# Substitutions in a 70-residue minibinder against a bacterial host attachment protein

W36 was the most distinctive residue of the site studied here: a lone tryptophan on a strand, leading into the loop T37, P38, G39, H40, L41 and A42. Beside it, target helices presented a greasy strip (A56, M60, F64 and I67) edged by charged residues, among them E53, K66, E70 and K71. The target was a host attachment protein from Pseudomonadota, possibly one domain of it.

Target sequence: MGTLNFPEETFVVVATGREAKTFHVRSGALEHDGDWTPGHLADQGPSGKSPPEQSAQDSMEATFSKIIAEKLYDLAHKGAFERLILVADPETLGEIRPLLHQEVSDKIVLEQAKTLINSPVEDIEKSLAQ

The binder was a minibinder of three helices, with helices 1 and 3 facing the target.

Starting binder sequence: SNELEERIVELIEEAADIIINGGEYSDFVDVLLELFRLIVEYGEKYNDELFARMLEFANFLEDEARRRYQ

Backbone model:
């Protein structure tokens, strides 16, 4: 049962520095649209090594944020959405916001600094319903 | 930490920038081929979590280009 009070087809992006999921608001609920995810090879076998070089992982996450911003710009420029909800952990949100073209940022109706990427859709809906 | 890792990061950034700025597909392909070559070299030496992340990201870039240049 839909509980969201946002216009039909409001676009929703839920992201971290490593992946993002997209939704549209339809009939007061979130309908999953797609995934912007590099993949999950990291669960492969124990290497026995210390954590990888952080500067390289940080660079890939920063590059991912640039790609998210470009995808949003492309969609906004094509008129694929008129309203955007952006949800990401505080660090990721801080990386994405300064990269957003004004066409995208002008359409943001809600930003939430929360890590919801692994939450059930119902919990994401509750977070967005105020 | 090492020249190979640094070069791989540079190529990741270059490939992403070509996609973002609407550069030539042939330039992207040249960068991507060198990127995969160096990632394979890296994986032969280390086979660690960073290798897996680099490979995941290179595949993601290839997929993004196919959508963009379609």
């Amino acid at each position: 049962m839909g509980t969201l009070n946002f216009p039909e087809e409001t676009f929703v992006v839920v992201a971290t520095g490593r992946e993002a999921k997209t939704f549209h608001v339809r009939s007061g609920a979130l309908e999953h649209d797609g995934d912007w995810t590099p993949g999950h090879l990291a669960d492969q076998g124990p290497s026995g090594k210390s954590p990888p070089e952080q500067s390289a992982q940080d660079s890939m996450e920063a590059t991912f944020s640039k790609i998210i911003a470009e995808k949003l710009y492309d969609l906004a420029h094509k008129g694929a959405f008129e309203r955007l909800i952006l949800v990401a952990d505080p660090e990721t949100l801080g990386e994405i916001r300064p990269l957003l073209h004004q066409e995208v940022s002008d359409k943001i109706v809600l930003e939430q600094a929360k890590t919801l990427i692994n939450s059930p859709v119902e919990d994401i809906e509750k977070s967005l319903a105020q | 930490s090492n020249e190979l890792e640094e070069r791989i990061v540079e190529l990741i950034e270059e490939a992403a920038d070509i996609i973002i700025n609407g550069g030539e597909y042939s330039d992207f392909v040249d960068v991507l081929l060198e990127l995969f070559r160096l990632i394979v070299e890296y994986g032969e030496k280390y086979n660690d979590e960073l290798f897996a992340r680099m490979l995941e990201f290179a595949n993601f870039l290839e997929d993004e280009a196919r959508r963009r240049y379609q």

No binding was measured for this document: the structures and the outcomes alike are computed predictions.

In the starting model, I12, F57 and F60 of the binder lay against the greasy strip, L50 covered P52 and A56, and E64 and R68 formed salt bridges with K71 and E70. Each step below was compared with the parent, meaning the best design up to that point.

## 1. E49D

The binder with E49D was predicted to be a hit comparable to the parent, which was kept unchanged. Position 49 sat on helix 3, at the edge of the interface, where E49 rested against P52 of the target. D49 only grazed S47. Elsewhere, the binder's A16 and F57 each lost contact with I67, and L50 lost P52. Aspartate keeps the negative charge but is shorter, which probably explains the lost reach to P52. That these losses came without a predicted penalty suggests that the contact at position 49 contributed little.

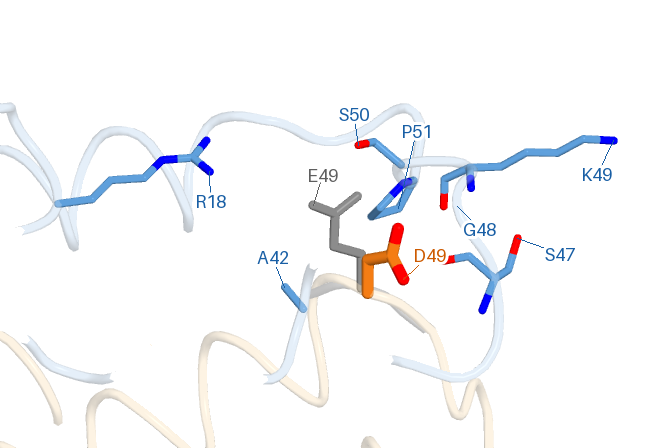
Close-up of E49D, with the old side chain in gray, the new one in orange and target residues R18, A42, S47, G48, K49, S50 and P51 in blue. Only one of the repeated predictions is pictured each time, with dashes for its possible hydrogen bonds; only those that persist from model to model count as bonds in the text.

## 2. E6K

The E6K variant was predicted to engage the target about as strongly as the parent did, and the parent stayed in place. Residue 6 was on helix 1 of the binder, turned away from the target. Neither the original glutamate nor the new lysine made a lasting contact with any target residue. The substitution reversed a charge, which can matter a great deal inside an interface, but here the side chain was probably too far from the target for the change to be felt.

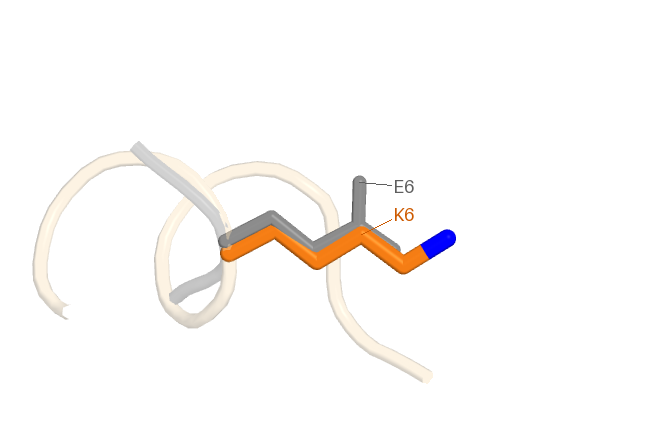
Close-up of E6K, where no target residue is close enough to be drawn.

## 3. R53L

R53L gave no predicted change in binding, so the parent was retained. R53, on helix 3 of the binder, lay against R18 of the target, placing two positive charges close together. L53 left R18 and brushed Q57 and M60 instead, while the whole pose shifted. Leucine removed the unfavorable pairing of charges, but it also gave up the arginine's contact and gained only light ones. These effects may have cancelled out, though the shifted pose makes the comparison less certain.

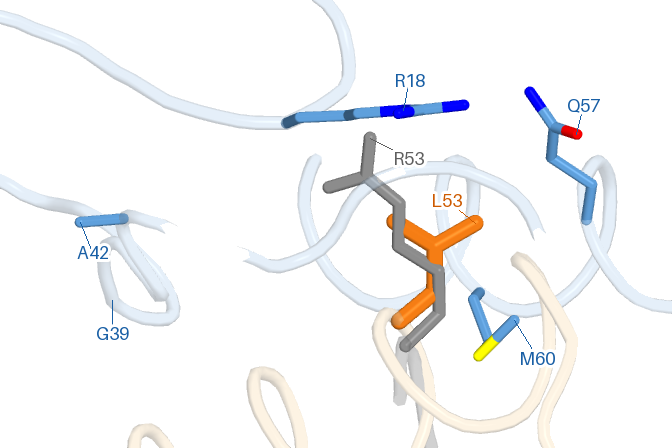
Close-up of R53L with target residues R18, G39, A42, Q57 and M60.

## 4. L50S

The predicted binding outlook for L50S was negative, a plain step down, and the parent was not replaced. L50 was on helix 3, where its side chain covered P52 and A56 at the start of a target helix. The model could not place S50 reliably, so its new contacts are unknown. Serine is small and polar, and it probably could not fill the space that leucine had occupied against these two nonpolar residues.

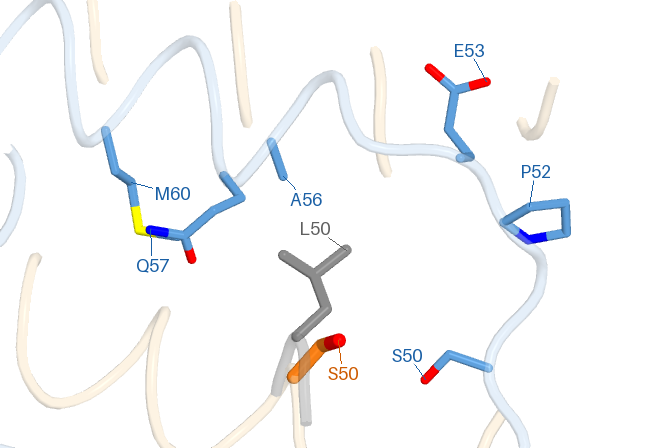
Close-up of L50S with target residues S50, P52, E53, A56, Q57 and M60.

## 5. L50V

The binder with L50V was predicted to be a weaker hit than the parent, again by a plain margin, and it was set aside. This was the same helix 3 position, facing P52 and A56 of the target. Valine is nonpolar like leucine, but shorter, and its placement in the model was not dependable either. Since serine and valine were both predicted to weaken binding, the likeliest common cause is lost size: greasy character alone did not appear to be enough at this position.

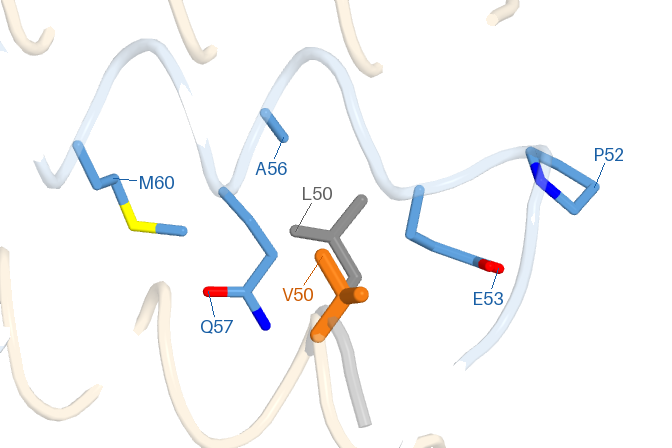
Close-up of L50V with target residues P52, E53, A56, Q57 and M60.

## 6. I19L + V40K

The variant with I19L and V40K was predicted to engage the target more strongly than the parent did, by a plain margin, and both substitutions were carried forward. Residue 19 was on helix 1 and residue 40 on helix 2 of the binder. Neither touched the target in a lasting way, before or after the change. The contacts therefore do not explain the gain. An indirect effect, through the binder's own fold, is possible but was not shown, and the two substitutions were never separated.

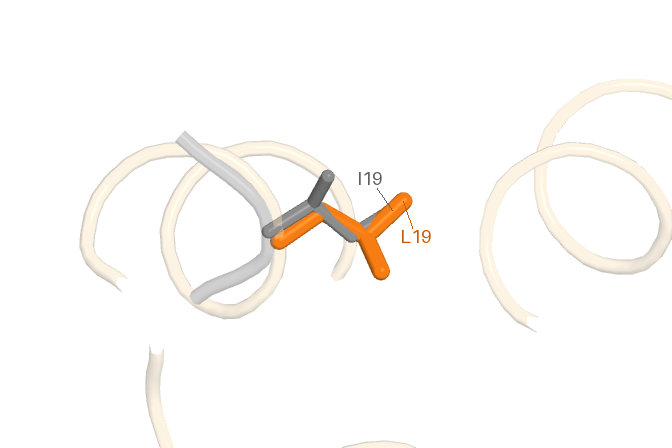
Close-up of I19L, where no target residue is close enough to be drawn.

## 7. I12V + E13L

I12V with E13L made a much worse binder by prediction, and the parent was kept. Both residues were on helix 1. I12 pressed against M60 of the target, while its neighbor E13 only skimmed S59 and T63. In the variant, neither new side chain could be placed with confidence. Valine is slightly smaller than isoleucine and may have filled the space beside M60 less well, but leucine at position 13 was also new. The pair alone could not show which substitution was responsible.

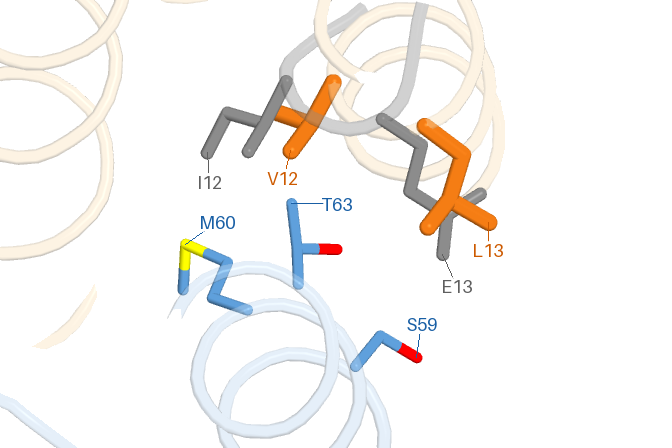
Close-up of I12V and E13L with target residues S59, M60 and T63.

## 8. E13I

The predicted binding outlook for E13I was neutral, and the parent remained as it was. On helix 1 of the binder, E13 had made only faint contact with S59 and T63 of the target. I13 kept a faint contact with T63 and lost the one with S59. Replacing a charged side chain with a greasy one thus changed little, probably because this position lay at the rim. The result hints that position 13 was not the main problem in the preceding pair, although isoleucine is not leucine and the question stayed open.

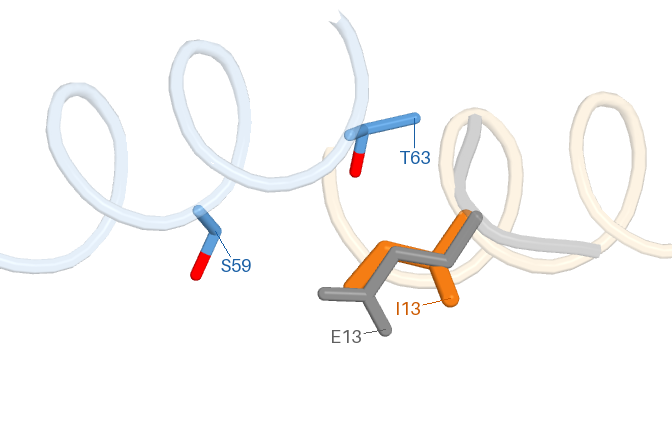
Close-up of E13I with target residues S59 and T63.

## 9. E5Q

The binder with E5Q was predicted to be a hit comparable to the parent, and the substitution was not adopted. E5, near the start of helix 1, lay against E53 and A56 of the target, with its negative charge close to that of E53. Q5 kept the contact with E53 but lost A56. Elsewhere, the binder's D17 gained a salt bridge with K66 and N47 met P46, while F60 lost W36. Glutamine removed the clash of like charges, but that relief may have been offset by the contacts lost.

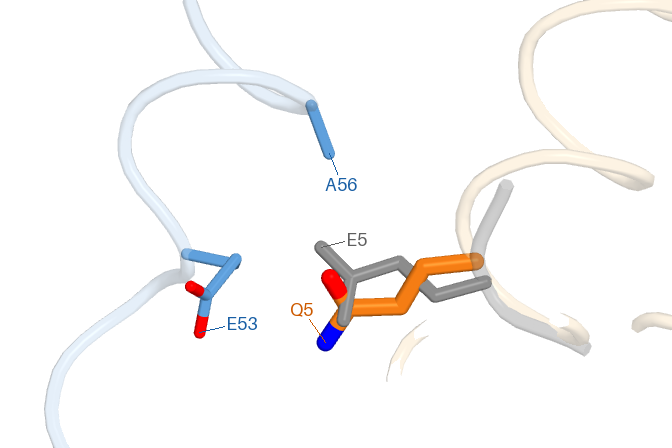
Close-up of E5Q with target residues E53 and A56.

## 10. I12Y

The I12Y variant was predicted to engage the target far less strongly than the parent did, and the parent was left unchanged. I12 occupied the middle of helix 1, against M60 of the target. The model gave no dependable position for Y12. Tyrosine is much bulkier than isoleucine and carries a polar hydroxyl group, so it probably did not fit the space available between helix 1 and M60.

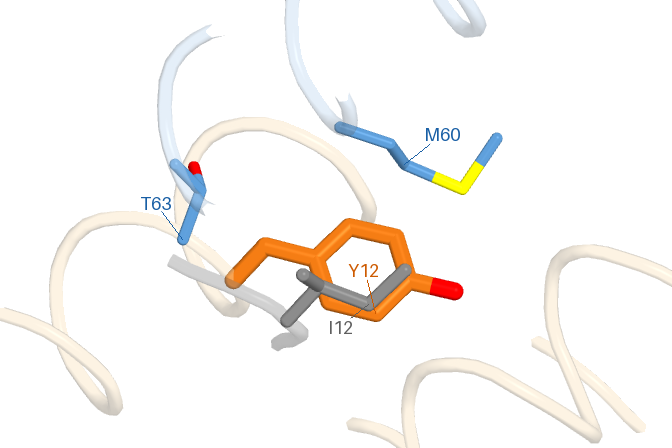
Close-up of I12Y with target residues M60 and T63.

## 11. E49D + R53Y

E49D with R53Y made a far better binder by prediction, and both substitutions were carried forward. Both positions were on helix 3. In this parent, E49 had no lasting contact with the target, and neither did D49. R53 had again sat against R18, positive beside positive, whereas Y53 reached L41, Q57 and M60. Nearby, the binder's E56 gained contact with G39 and a side-chain hydrogen bond to the backbone of H40, and F57 formed a backbone-to-backbone hydrogen bond with P38. The broad aromatic ring of Y53 is the likelier source of the gain, since E49D alone had been neutral in an earlier parent, but R53Y was not tested by itself.

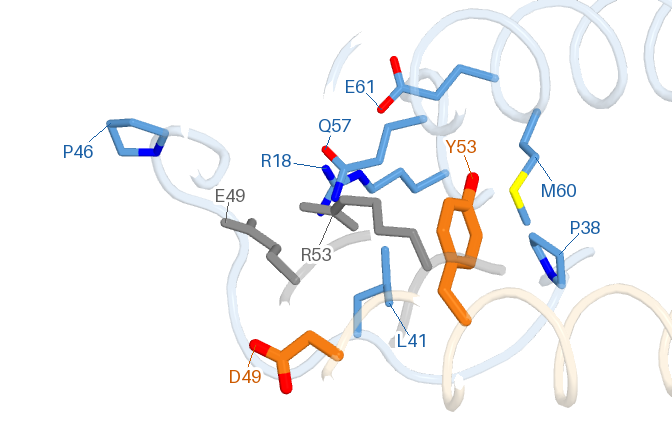
Close-up of R53Y and E49D with target residues R18, P38, L41, P46, Q57, M60 and E61.

## 12. F57M

The predicted binding outlook for F57M was strongly negative, and the parent was kept. F57, on helix 3, was buried among P38, M60, T63, F64 and I67 of the target, and its backbone was hydrogen-bonded to that of P38. M57 retained only M60, and the backbone bond was gone. E56 also lost its bond to H40. New contacts from the binder's I12 to T63, Y53 to R18 and E56 to P38 did not make up for this. Methionine is greasy but lacks an aromatic ring, and it probably could not cover the same surface.

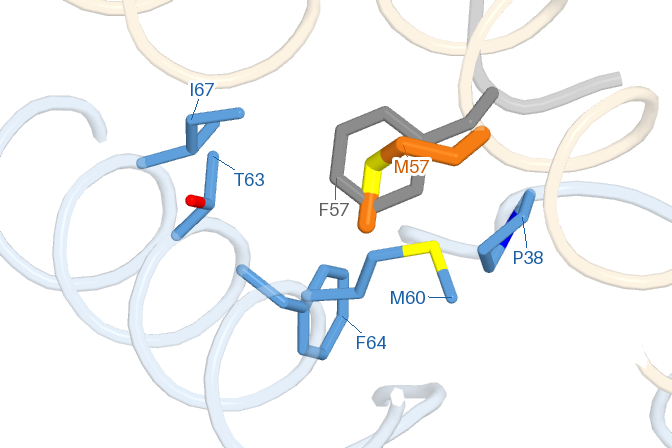
Close-up of F57M with target residues P38, M60, T63, F64 and I67.

## 13. E56H + E64D

The binder with E56H and E64D was predicted to be a weaker hit than the parent, by a plain margin, and neither substitution was kept. Both residues were on helix 3. E56 had touched G39 and hydrogen-bonded through its side chain to the backbone of H40; H56 kept only G39. E64 had both lain against K71 and formed a salt bridge with it; the shorter D64 kept the salt bridge but lost the closer packing. Either loss could have contributed, and the pair does not separate them.

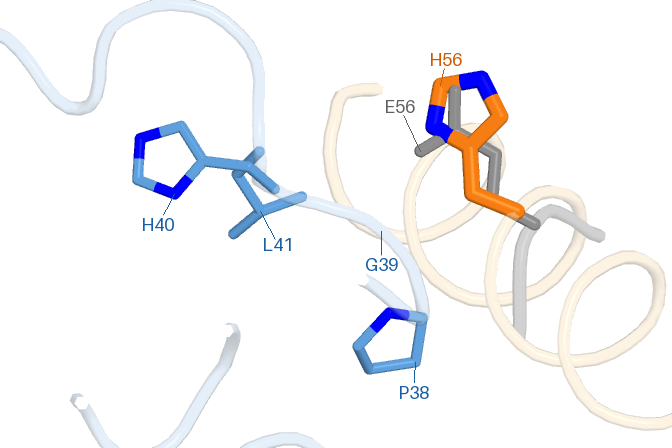
Close-up of E56H with target residues P38, G39, H40 and L41.

## 14. E5M + F60M

The variant with E5M and F60M was predicted to engage the target far less strongly than the parent did, and the parent stayed in place. On helix 1, M5 kept A56 and added E53. On helix 3, F60 had spanned W36, T37, P38, F64 and I67, whereas M60 of the binder lost W36 and I67. The hydrogen bonds from E56 to H40 and from F57 to P38 also disappeared. The loss of an aromatic ring beside W36 is the more plausible cause, because position 5 lost no contact, but the two substitutions were not tested apart.

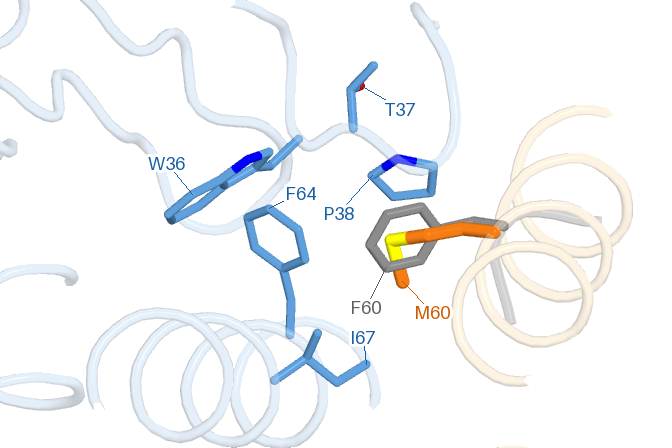
Close-up of F60M with target residues W36, T37, P38, F64 and I67.

## 15. I20V

I20V made a better binder by prediction, by a plain margin, and it was carried forward. I20 was near the end of helix 1, against K66 and the greasy part of E70 on the target, and V20 kept both contacts. Around it, the binder's E5 gained P52, L50 gained L41 and E56 gained P38, while E56 lost its hydrogen bond to H40. The slightly smaller valine may have let the helices settle more closely, but the contacts at position 20 itself do not explain the improvement.

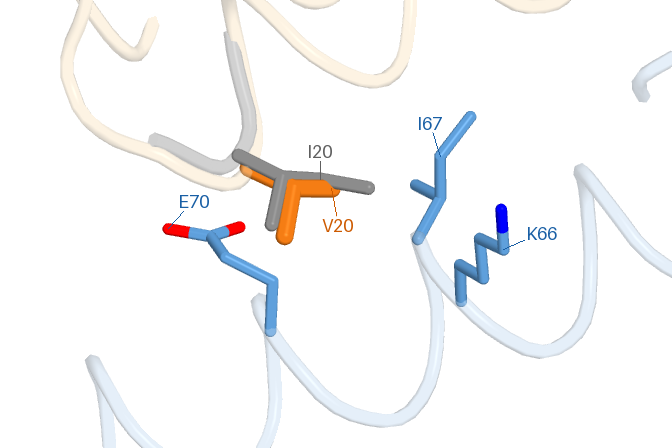
Close-up of I20V with target residues K66, I67 and E70.

## 16. F60L + R67S

The predicted binding outlook for F60L with R67S was strongly negative, and the parent was not replaced. F60 had again rested against W36, T37, P38, F64 and I67 of the target. R67, further along helix 3, had formed a salt bridge with D74 while lying close to the like charge of K71. Neither L60 nor S67 could be placed reliably. Leucine lacks the aromatic ring and serine cannot form the salt bridge, so both changes may have hurt, and their shares remain unknown.

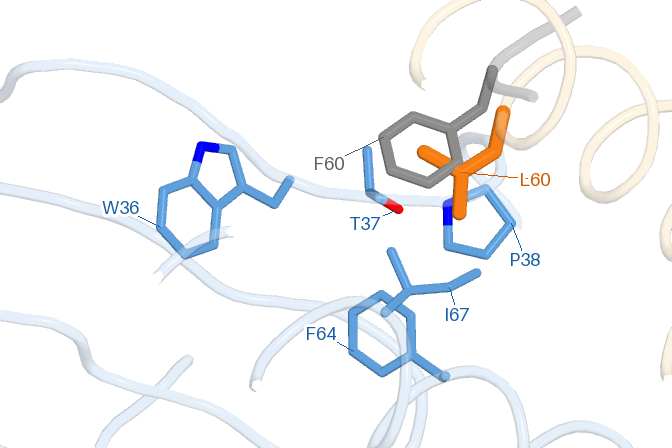
Close-up of F60L with target residues W36, T37, P38, F64 and I67.

## Final design

The best design overall was the parent of the last step. It carried I19L, I20V, V40K, E49D and R53Y, and it was predicted to bind far better than the starting binder.

Final binder sequence: SNELEERIVELIEEAADILVNGGEYSDFVDVLLELFRLIKEYGEKYNDDLFAYMLEFANFLEDEARRRYQ

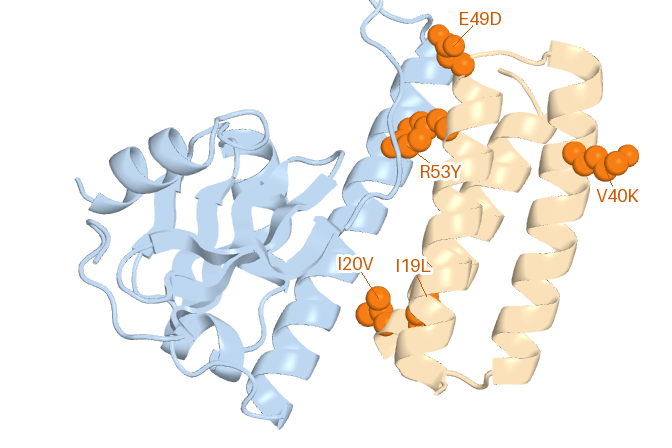
The whole final complex, with the target in pale blue, the binder in pale orange and the side chains that differ from the start as orange spheres.

## What this target wants from a binder

The predictions favored a greasy, well-filled core on helix 3. Phenylalanine at position 57 suited the pocket lined by P38, M60, T63 and F64, and methionine there was strongly disfavored. Phenylalanine at position 60 appeared to suit W36, P38, F64 and I67; methionine and leucine both accompanied large predicted losses, though each arrived with a second substitution. At position 50, leucine was preferred over the smaller serine and valine.

On helix 1, position 12 favored isoleucine against M60. Tyrosine was strongly disfavored, and valine was tested only alongside E13L. Valine at position 20 was preferred over isoleucine, for reasons the contacts leave unclear.

Position 53 favored tyrosine, which could reach L41, Q57 and M60, although its gain came together with E49D. Leucine there was merely neutral, so removing the arginine from R18 was not enough.

Charge mattered mostly around the rim. Glutamates at 56 and 64 looked worth keeping, near the G39 loop and K71 respectively, but they were only tested together, and the final design did without the bond from E56 to H40. Arginine at 67 could pair with D74, though its own contribution was not isolated. Positions 5, 6, 13 and 49 tolerated the single substitutions tried, which makes them reasonable places to adjust other properties. What the predictions advise against is shrinking leucine 50, overfilling position 12, or giving up the aromatic ring at position 57 and, with less certainty, at position 60.